Client: Which surface does this minibinder cover? The target is the bacterial Protein required for attachment to host cells.

Target sequence: MKTIPTLYLLAGEDGFRLLHDAGKGLAELSQAKADDFPDVAHDFSSERGRSHTVGVQFTGDGGKSDAEIERPRLAQHAVAALAAEWDKGAHDRMVISAGPKMLGALRDAMPKQVQEKIAAELHKDLMKVAAHDLPSHFKDLPL

Starting binder: SSAEQDAREIAEDARILEEAREIYRAFLRERDRGSSSKETMRLLARVHRLLLRVIRSRRRRRARQ

Structure prediction before any mutation:
């Protein structure tokens, strides 16, 4: 039985991983941390020092404000990295796995038609799972 | 000088980020129009490749410190 070439995106709150099928499981294609990317203040959304990414205009309580800004930005980078790997043309479907908040942010960043290429979505943050252990998490998915 | 080299690289990074922003806006427009997933994903792929150039530039400058 031939396997369908599948591209996996795993995302967590501070980074993401891209993997694909390899003989005895999944192999890493790439990974990144949130800290690898340029500061989000002027990257995608604002030219004039105003932000249209959100109406987030509250307060100097920066830790909470930073978290609410950073998750959508990391999701955008993760989807862009997914797109770059998909563009190579080696895969026929996708699997996405992340915790609930990050999964929502990933969906917000994706084109709607891309969601039809997603064969499965898993509501788990699997960032700390070694690649050789990942297949057990995906075995019950309809792939 | 080293300071002048850093300034030139920082200015080039800013231009790359502006280009990435313009391409990301194009992605948003195509997504909202319901354009094909291939076209919209190619726009995101271009954004990511531009960001990698900035990341590499920043790492090179840090390595020189």
């Amino acid at each position: 039985m031939k396997t369908i070439p599948t591209l996996y995106l795993l995302a967590g709150e501070d980074g993401f991983r891209l993997l694909h099928d390899a003989g005895k499981g999944l192999a890493e294609l790439s990974q990144a941390k949130a800290d690898d990317f340029p500061d989000v203040a002027h990257d995608f959304s604002s030219e004039r020092g105003r932000s249209h990414t959100v109406g987030v205009q509250f307060t100097g309580d920066g830790g909470k404000s930073d978290a609410e800004i950073e998750r959508p930005r990391l999701a955008q980078h993760a989807v862009a990295a997914l797109a770059a790997e998909w563009d190579k043309g080696a895969h026929d479907r996708m699997v996405i796995s992340a915790g609930p908040k990050m999964l929502g942010a990933l969906r917000d960043a994706m084109p709607k038609q891309v969601q039809e290429k997603i064969a499965a979505e898993l509501h788990k943050d699997l960032m700390k799972v070694a690649a050789h252990d990942l297949p057990s998490h995906f075995k019950d998915l309809p792939l | 000088s080293s300071a002048e080299q850093d300034a030139r690289e920082i200015a080039e990074d800013a231009r790359i980020l502006e280009e990435a922003r313009e391409i990301y806006r194009a992605f948003l427009r195509e997504r909202d129009r319901g354009s094909s997933s291939k076209e919209t994903m190619r726009l995101l792929a271009r954004v990511h490749r531009l960001l990698l150039r900035v990341i590499r530039s920043r790492r090179r400058r840090r390595a020189r410190q």

Consultant: The binder's two helices lie across an alanine-rich target helix, reaching an acidic stretch on one side and a proline-containing loop and its adjoining helix on the other. All structures and outcomes here are computed, so the rankings reflect predicted interface quality and no measured affinity. Each variant is built on the best design so far, the incumbent, and compared with it.

Client: What does R49A do in the second helix?

Consultant: It is predicted to weaken binding. Binder R49 forms a salt bridge with target D87, and with alanine there the complex cannot be modelled reliably. The charge pair may help to position the starting design, which remains the incumbent.

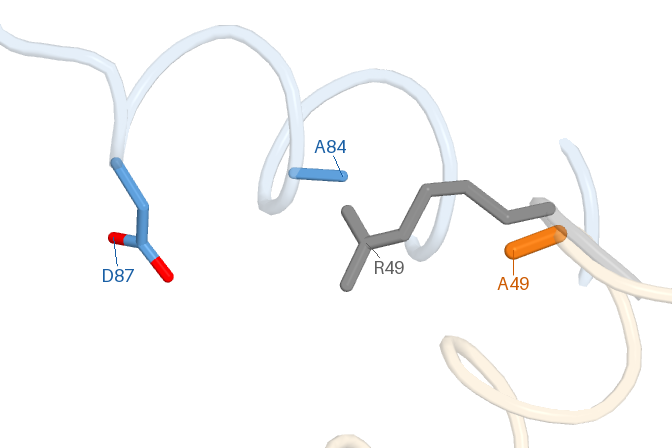
R49A beside target A84 and D87, with the old side chain gray, the new one orange and target residues blue. Throughout, dashed lines are the polar contacts of just the one model drawn; some don't hold up in repeat predictions, and the text doesn't count them.

Client: And T40L, near the start of that helix?

Consultant: Predicted binding is much stronger. Threonine and leucine both rest against target P111, but leucine is larger and has no hydroxyl to bury, so it probably suits the nonpolar proline ring better. Binder L51 also gains contact with target F37. T40L is carried forward.

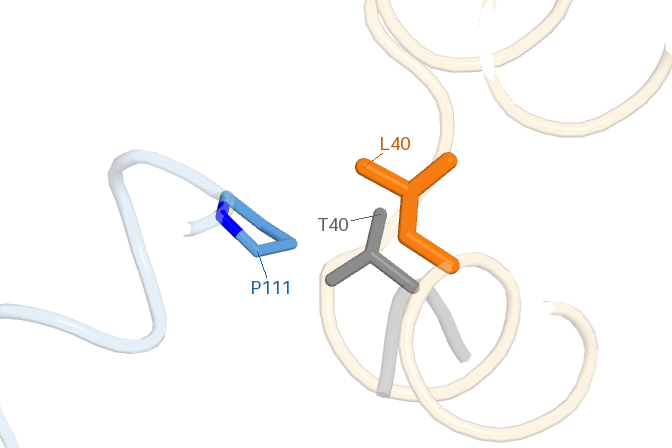
T40L next to target P111.

Client: How does L17E/Y24F/M41Y compare?

Consultant: It is far inferior by the score. In the incumbent, binder L17 meets target P38, Y24 meets target Q76, and M41 sits among target A83, W86 and V114. The variant has no dependable placement. The added charge, the missing hydroxyl or the rigid ring replacing a flexible methionine could each be responsible.

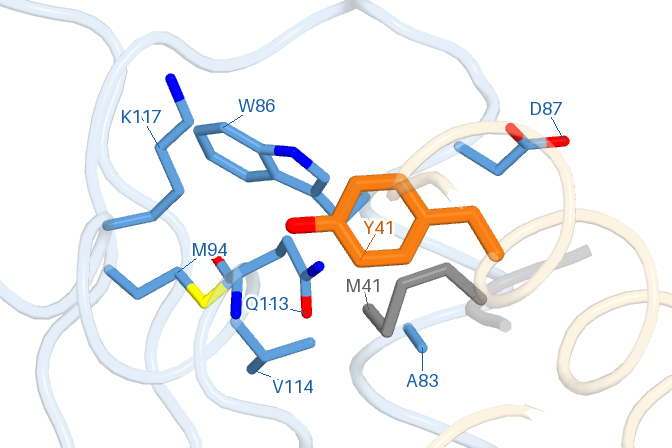
M41Y among target A83, W86, M94 and V114.

Client: What about L28V/R31Y/R58N?

Consultant: That is expected to be a much weaker binder. Position 28 makes no lasting contact either way. Both arginines only graze the target, whereas the new Y31 lies against target P111 and Q113, and N58 hydrogen-bonds to the backbone of target D35. Binder L44, however, loses target P111. These contacts do not readily explain so large a drop.

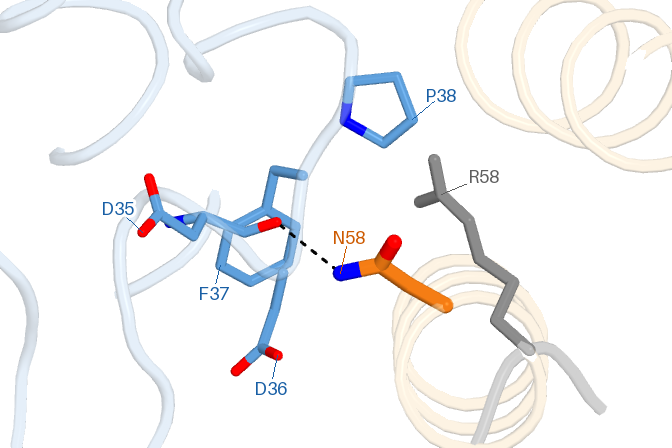
R58N near target D35, D36, F37 and P38.

Client: What happens with S37R, where the second helix begins?

Consultant: Predicted binding is far weaker. The binder's small serine fits against target Q113, while the arginine variant finds no convincing bound arrangement. A long, positively charged side chain may be unwelcome near the target's nonpolar V114 and like-charged K117.

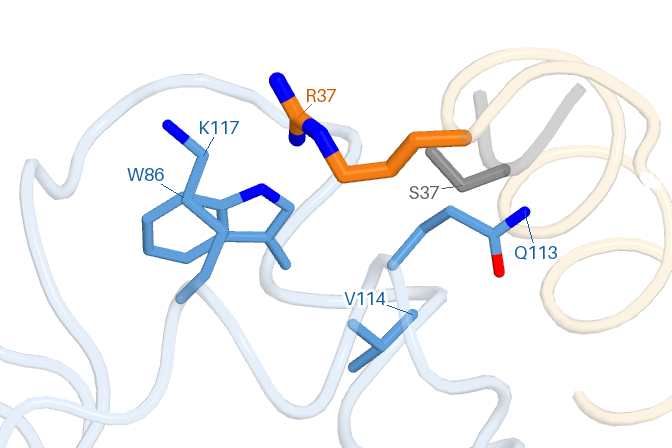
S37R with target W86, Q113, V114 and K117.

Client: And A45L/I55V/R59K, all along the second helix?

Consultant: This set is predicted to weaken binding greatly. Binder L45 reaches target D87 as well as the A84 that alanine touches, and V55 retains target D36 and F37. K59 only brushes D36, giving up arginine's salt bridge. The binder shifts, picking up contacts with target D39 and A109 while its M41 loses target V114. Extra bulk at 45 or the lost bridge could be the cause, but neither is isolated.

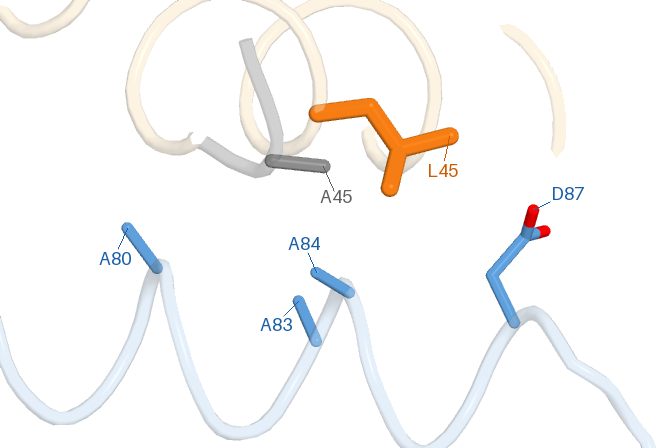
A45L facing target A80, A83, A84 and D87.

Client: How does R25S fare in the first helix?

Consultant: It is about level by the score. Although binder R25 pairs with target E47 in the starting design, it has no persistent partner in the incumbent, and neither does serine. Binder R58 gains a salt bridge to target D43 without evident benefit. The substitution is not kept.

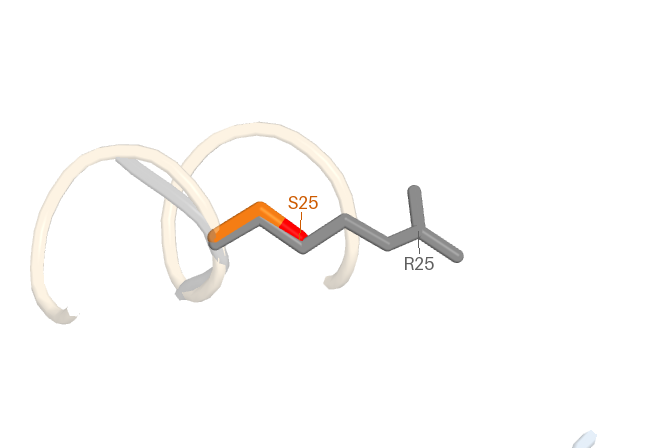
R25S, with the old binder laid onto the new pose and no target residue near enough to draw.

Client: What comes of L17V/H48V/V54L?

Consultant: Predicted binding is much weaker, and the binder's position becomes uncertain. In the incumbent, H48 covers target A80, A81 and A84, while L17 contacts target P38 and V54 skims it. Valine is shorter than either residue it replaces and less favorable in a helix, so lost reach or stability is plausible, though the three effects cannot be separated.

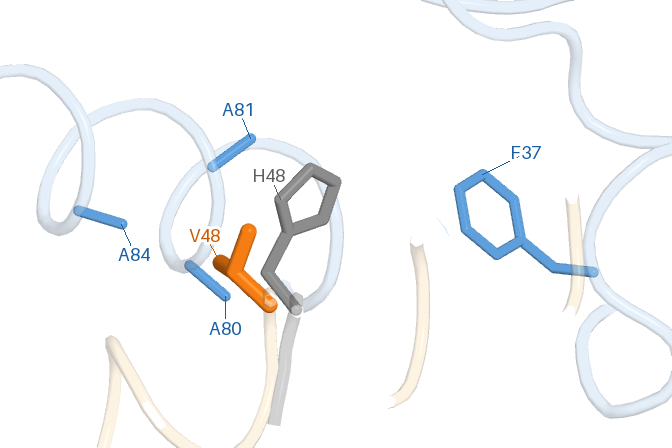
H48V opposite target F37, A80, A81 and A84.

Client: And Y24I/A45Q/R49Y?

Consultant: By the score it is far inferior. The incumbent's Y24 leans on target Q76, its A45 sits against target A84, and its R49 now makes only glancing contact with target D87. No trustworthy complex emerges for the variant. Glutamine may crowd a spot where the helices approach closely, but either other substitution could matter too.

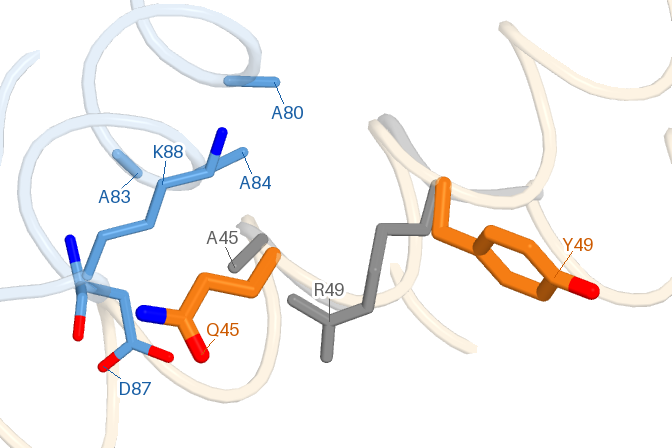
A45Q/R49Y near target A83, A84, D87 and K88, with the variant laid onto the earlier design's pose.

Client: What does R29K/R31M/H48F give?

Consultant: A much weaker binder is expected, with no well-defined binding mode. Of the original residues, R29 has no regular partner and R31 scarcely reaches target D108. That makes H48F the natural suspect, since a larger, wholly nonpolar ring may fit target A80, A81 and A84 less well, but this is only an inference.

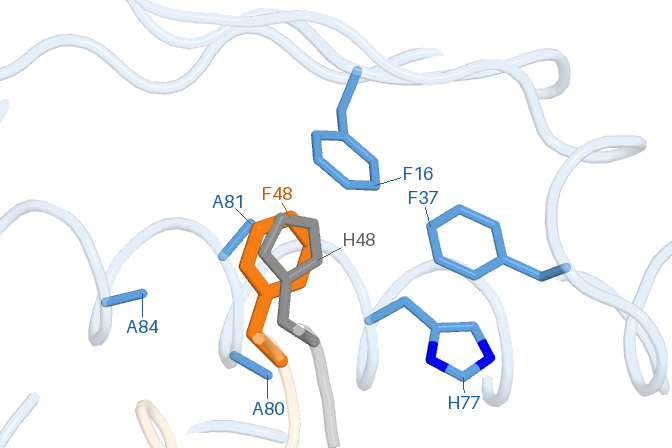
H48F with target F37, H77, A80, A81 and A84.

Client: What about Y24L alone?

Consultant: It is inferior by the score. Tyrosine reaches from the binder's first helix to target Q76, whereas leucine holds no consistent contact, and the binder moves. The long, flat ring seems to help seat it.

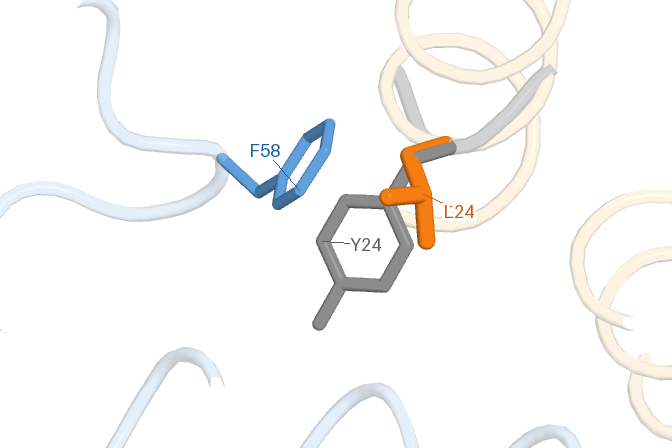
Y24L and target F58, with the old binder laid onto the new pose.

Client: How about Y24M/S37L/I55N?

Consultant: Together they are predicted to weaken binding sharply. The original residues touch separate parts of the target: 24 at Q76, 37 at Q113, and 55 at D36 and F37. The variant cannot be placed with confidence. It removes a ring, enlarges a serine and makes a hydrophobic position polar, and this comparison cannot apportion the loss.

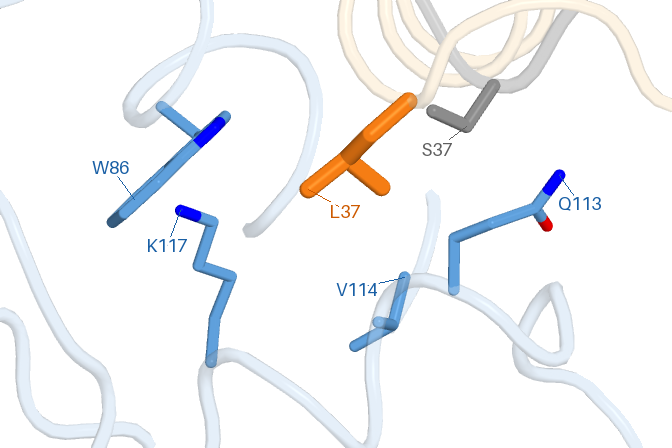
S37L beside target W86, Q113, V114 and K117.

Client: And S37L by itself?

Consultant: That is far superior by the score. Where serine meets only target Q113, leucine also reaches V114 and K117, probably burying nonpolar surface against the valine and the lysine's carbon chain. The previous variant's loss therefore seems to involve Y24M, I55N or both. S37L joins T40L in the incumbent.

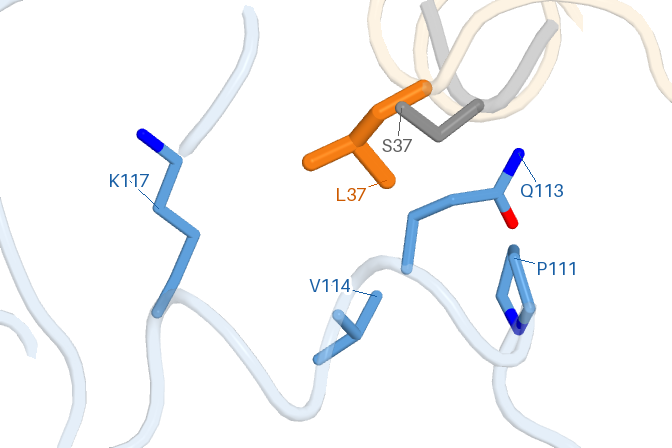
S37L beside target P111, Q113, V114 and K117.

Client: What does R21K do in the first helix?

Consultant: Predicted binding is essentially unchanged. Arginine lies against target D43, and lysine against target V40 instead. Both are long, flexible and positive, and apparently neither contact offers an advantage. The incumbent keeps R21.

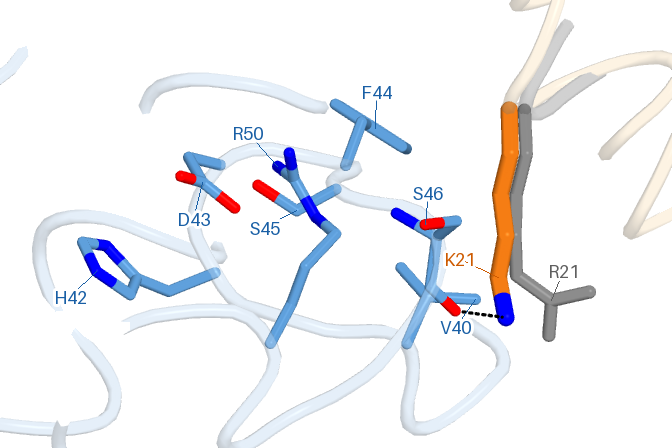
R21K near target V40, H42, D43 and F44.

Client: How does L17F/L51H/L52V rank?

Consultant: It is expected to be a stronger binder. F17 extends leucine's contact with target P38 to D39. Position 51 trades target F44 for F37 and H77, while 52 has no settled contact before or after. Binder R59 also gains a hydrogen bond to the backbone of target Q31. Rings often fit well against proline and other rings, which may explain the gain, but no single substitution can claim it. All three are carried forward.

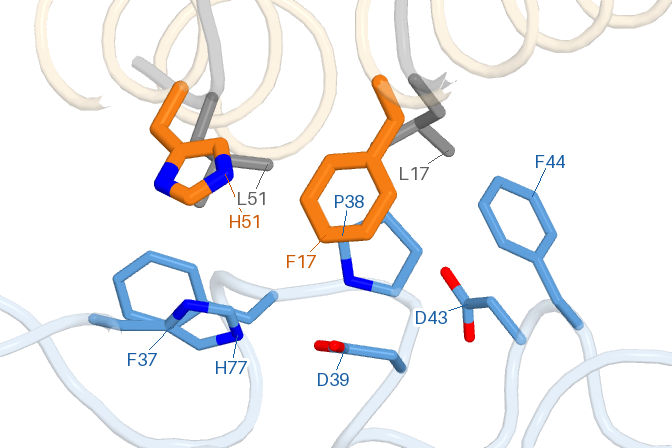
L17F/L51H with target F37, P38, D39, F44 and H77.

Client: And F17L/M41I/H51E?

Consultant: The score puts it roughly on a par with the incumbent. L17 keeps target P38 but not D39. I41 holds target A83 and W86, exchanging P111 and V114 for D87. E51 gives up target F37 and hydrogen-bonds to H77. Elsewhere, binder L37 and L44 lose target P111, and V54 loses target P38. The new hydrogen bond may offset the thinner packing. The incumbent stays.

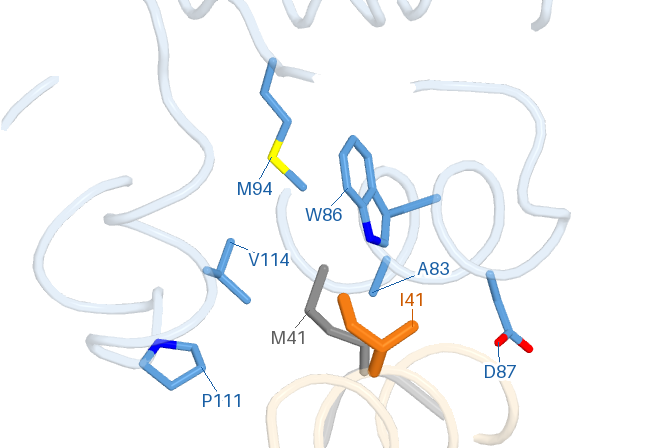
M41I among target A83, W86, D87, P111 and V114.

Client: What is the effect of F17D?

Consultant: Predicted binding is weaker. Aspartate hardly reaches target P38, where phenylalanine covers both P38 and D39. Binder H51 gains a hydrogen bond to target H77 but leaves F37, and binder V54 and R58 lose their packing against target P38 and D36, respectively. Lost nonpolar coverage is a likely cause, perhaps compounded by placing an acid beside an acidic loop.

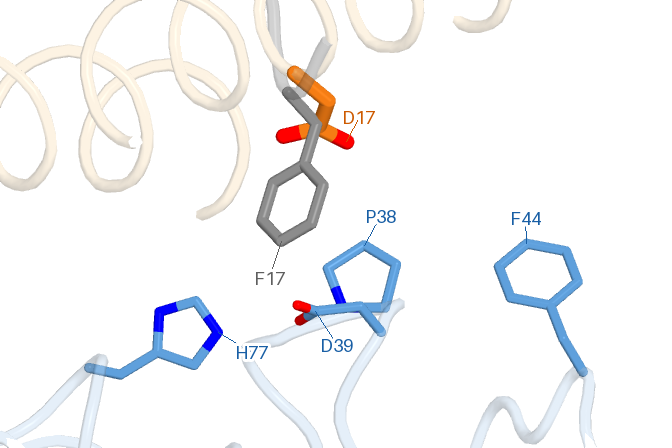
F17D near target P38, D39, F44 and H77.

Client: And F17N?

Consultant: It too is inferior by the score. Asparagine maintains no contact with the target. Binder H51 again swaps target F37 for a hydrogen bond to H77, while R59 loses its bond to target Q31 and R62 its salt bridge to target D36. Since asparagine is neutral, missing hydrophobic surface explains both results better than charge repulsion does.

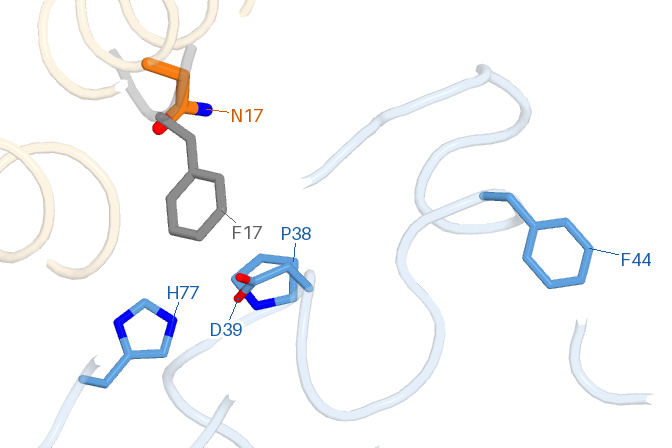
F17N near target P38, D39, F44 and H77.

Client: Which design ranks highest overall?

Consultant: The one carrying L17F/S37L/T40L/L51H/L52V. Its predicted binding is far stronger than the starting design's, and its interface is modelled with confidence.

Final binder: SSAEQDAREIAEDARIFEEAREIYRAFLRERDRGSSLKELMRLLARVHRLHVRVIRSRRRRRARQ

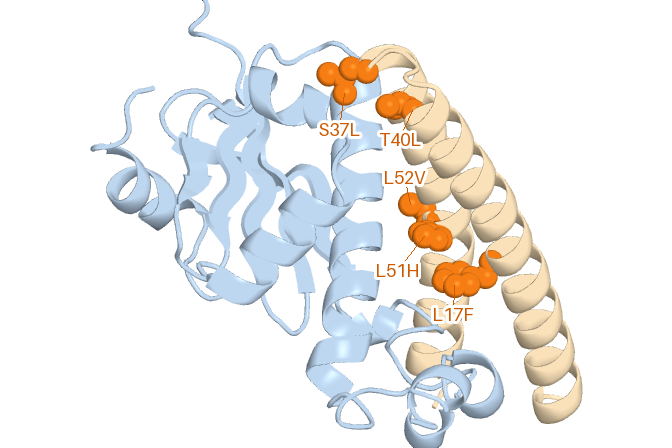
The whole final complex, with the target pale blue, the binder pale orange and side chains that differ from the start as orange spheres.

Client: So what does this target want from a binder?

Consultant: The predictions most clearly favor leucine at binder positions 37 and 40, against the patch formed by target P111, Q113, V114 and K117. They also favor a hydrophobic residue at 17, phenylalanine or leucine, over target P38, and tyrosine at 24 against target Q76.

Evidence for the rest comes from combined substitutions and is less certain. The best-ranked designs have methionine or isoleucine at 41 by target W86, a small alanine at 45 and histidine at 48 on the alanine-rich helix, and histidine or glutamate at 51 by target H77. Binder I55 covers target D36 and F37, while arginines at 58, 59 and 62 engage the acidic stretch.

The predictions argue against arginine at 37, small polar residues at 17, leucine at 24 and, at least in the starting design, alanine at 49. More tentatively, they discourage tyrosine at 41, extra bulk at 45 and replacing histidine at 48.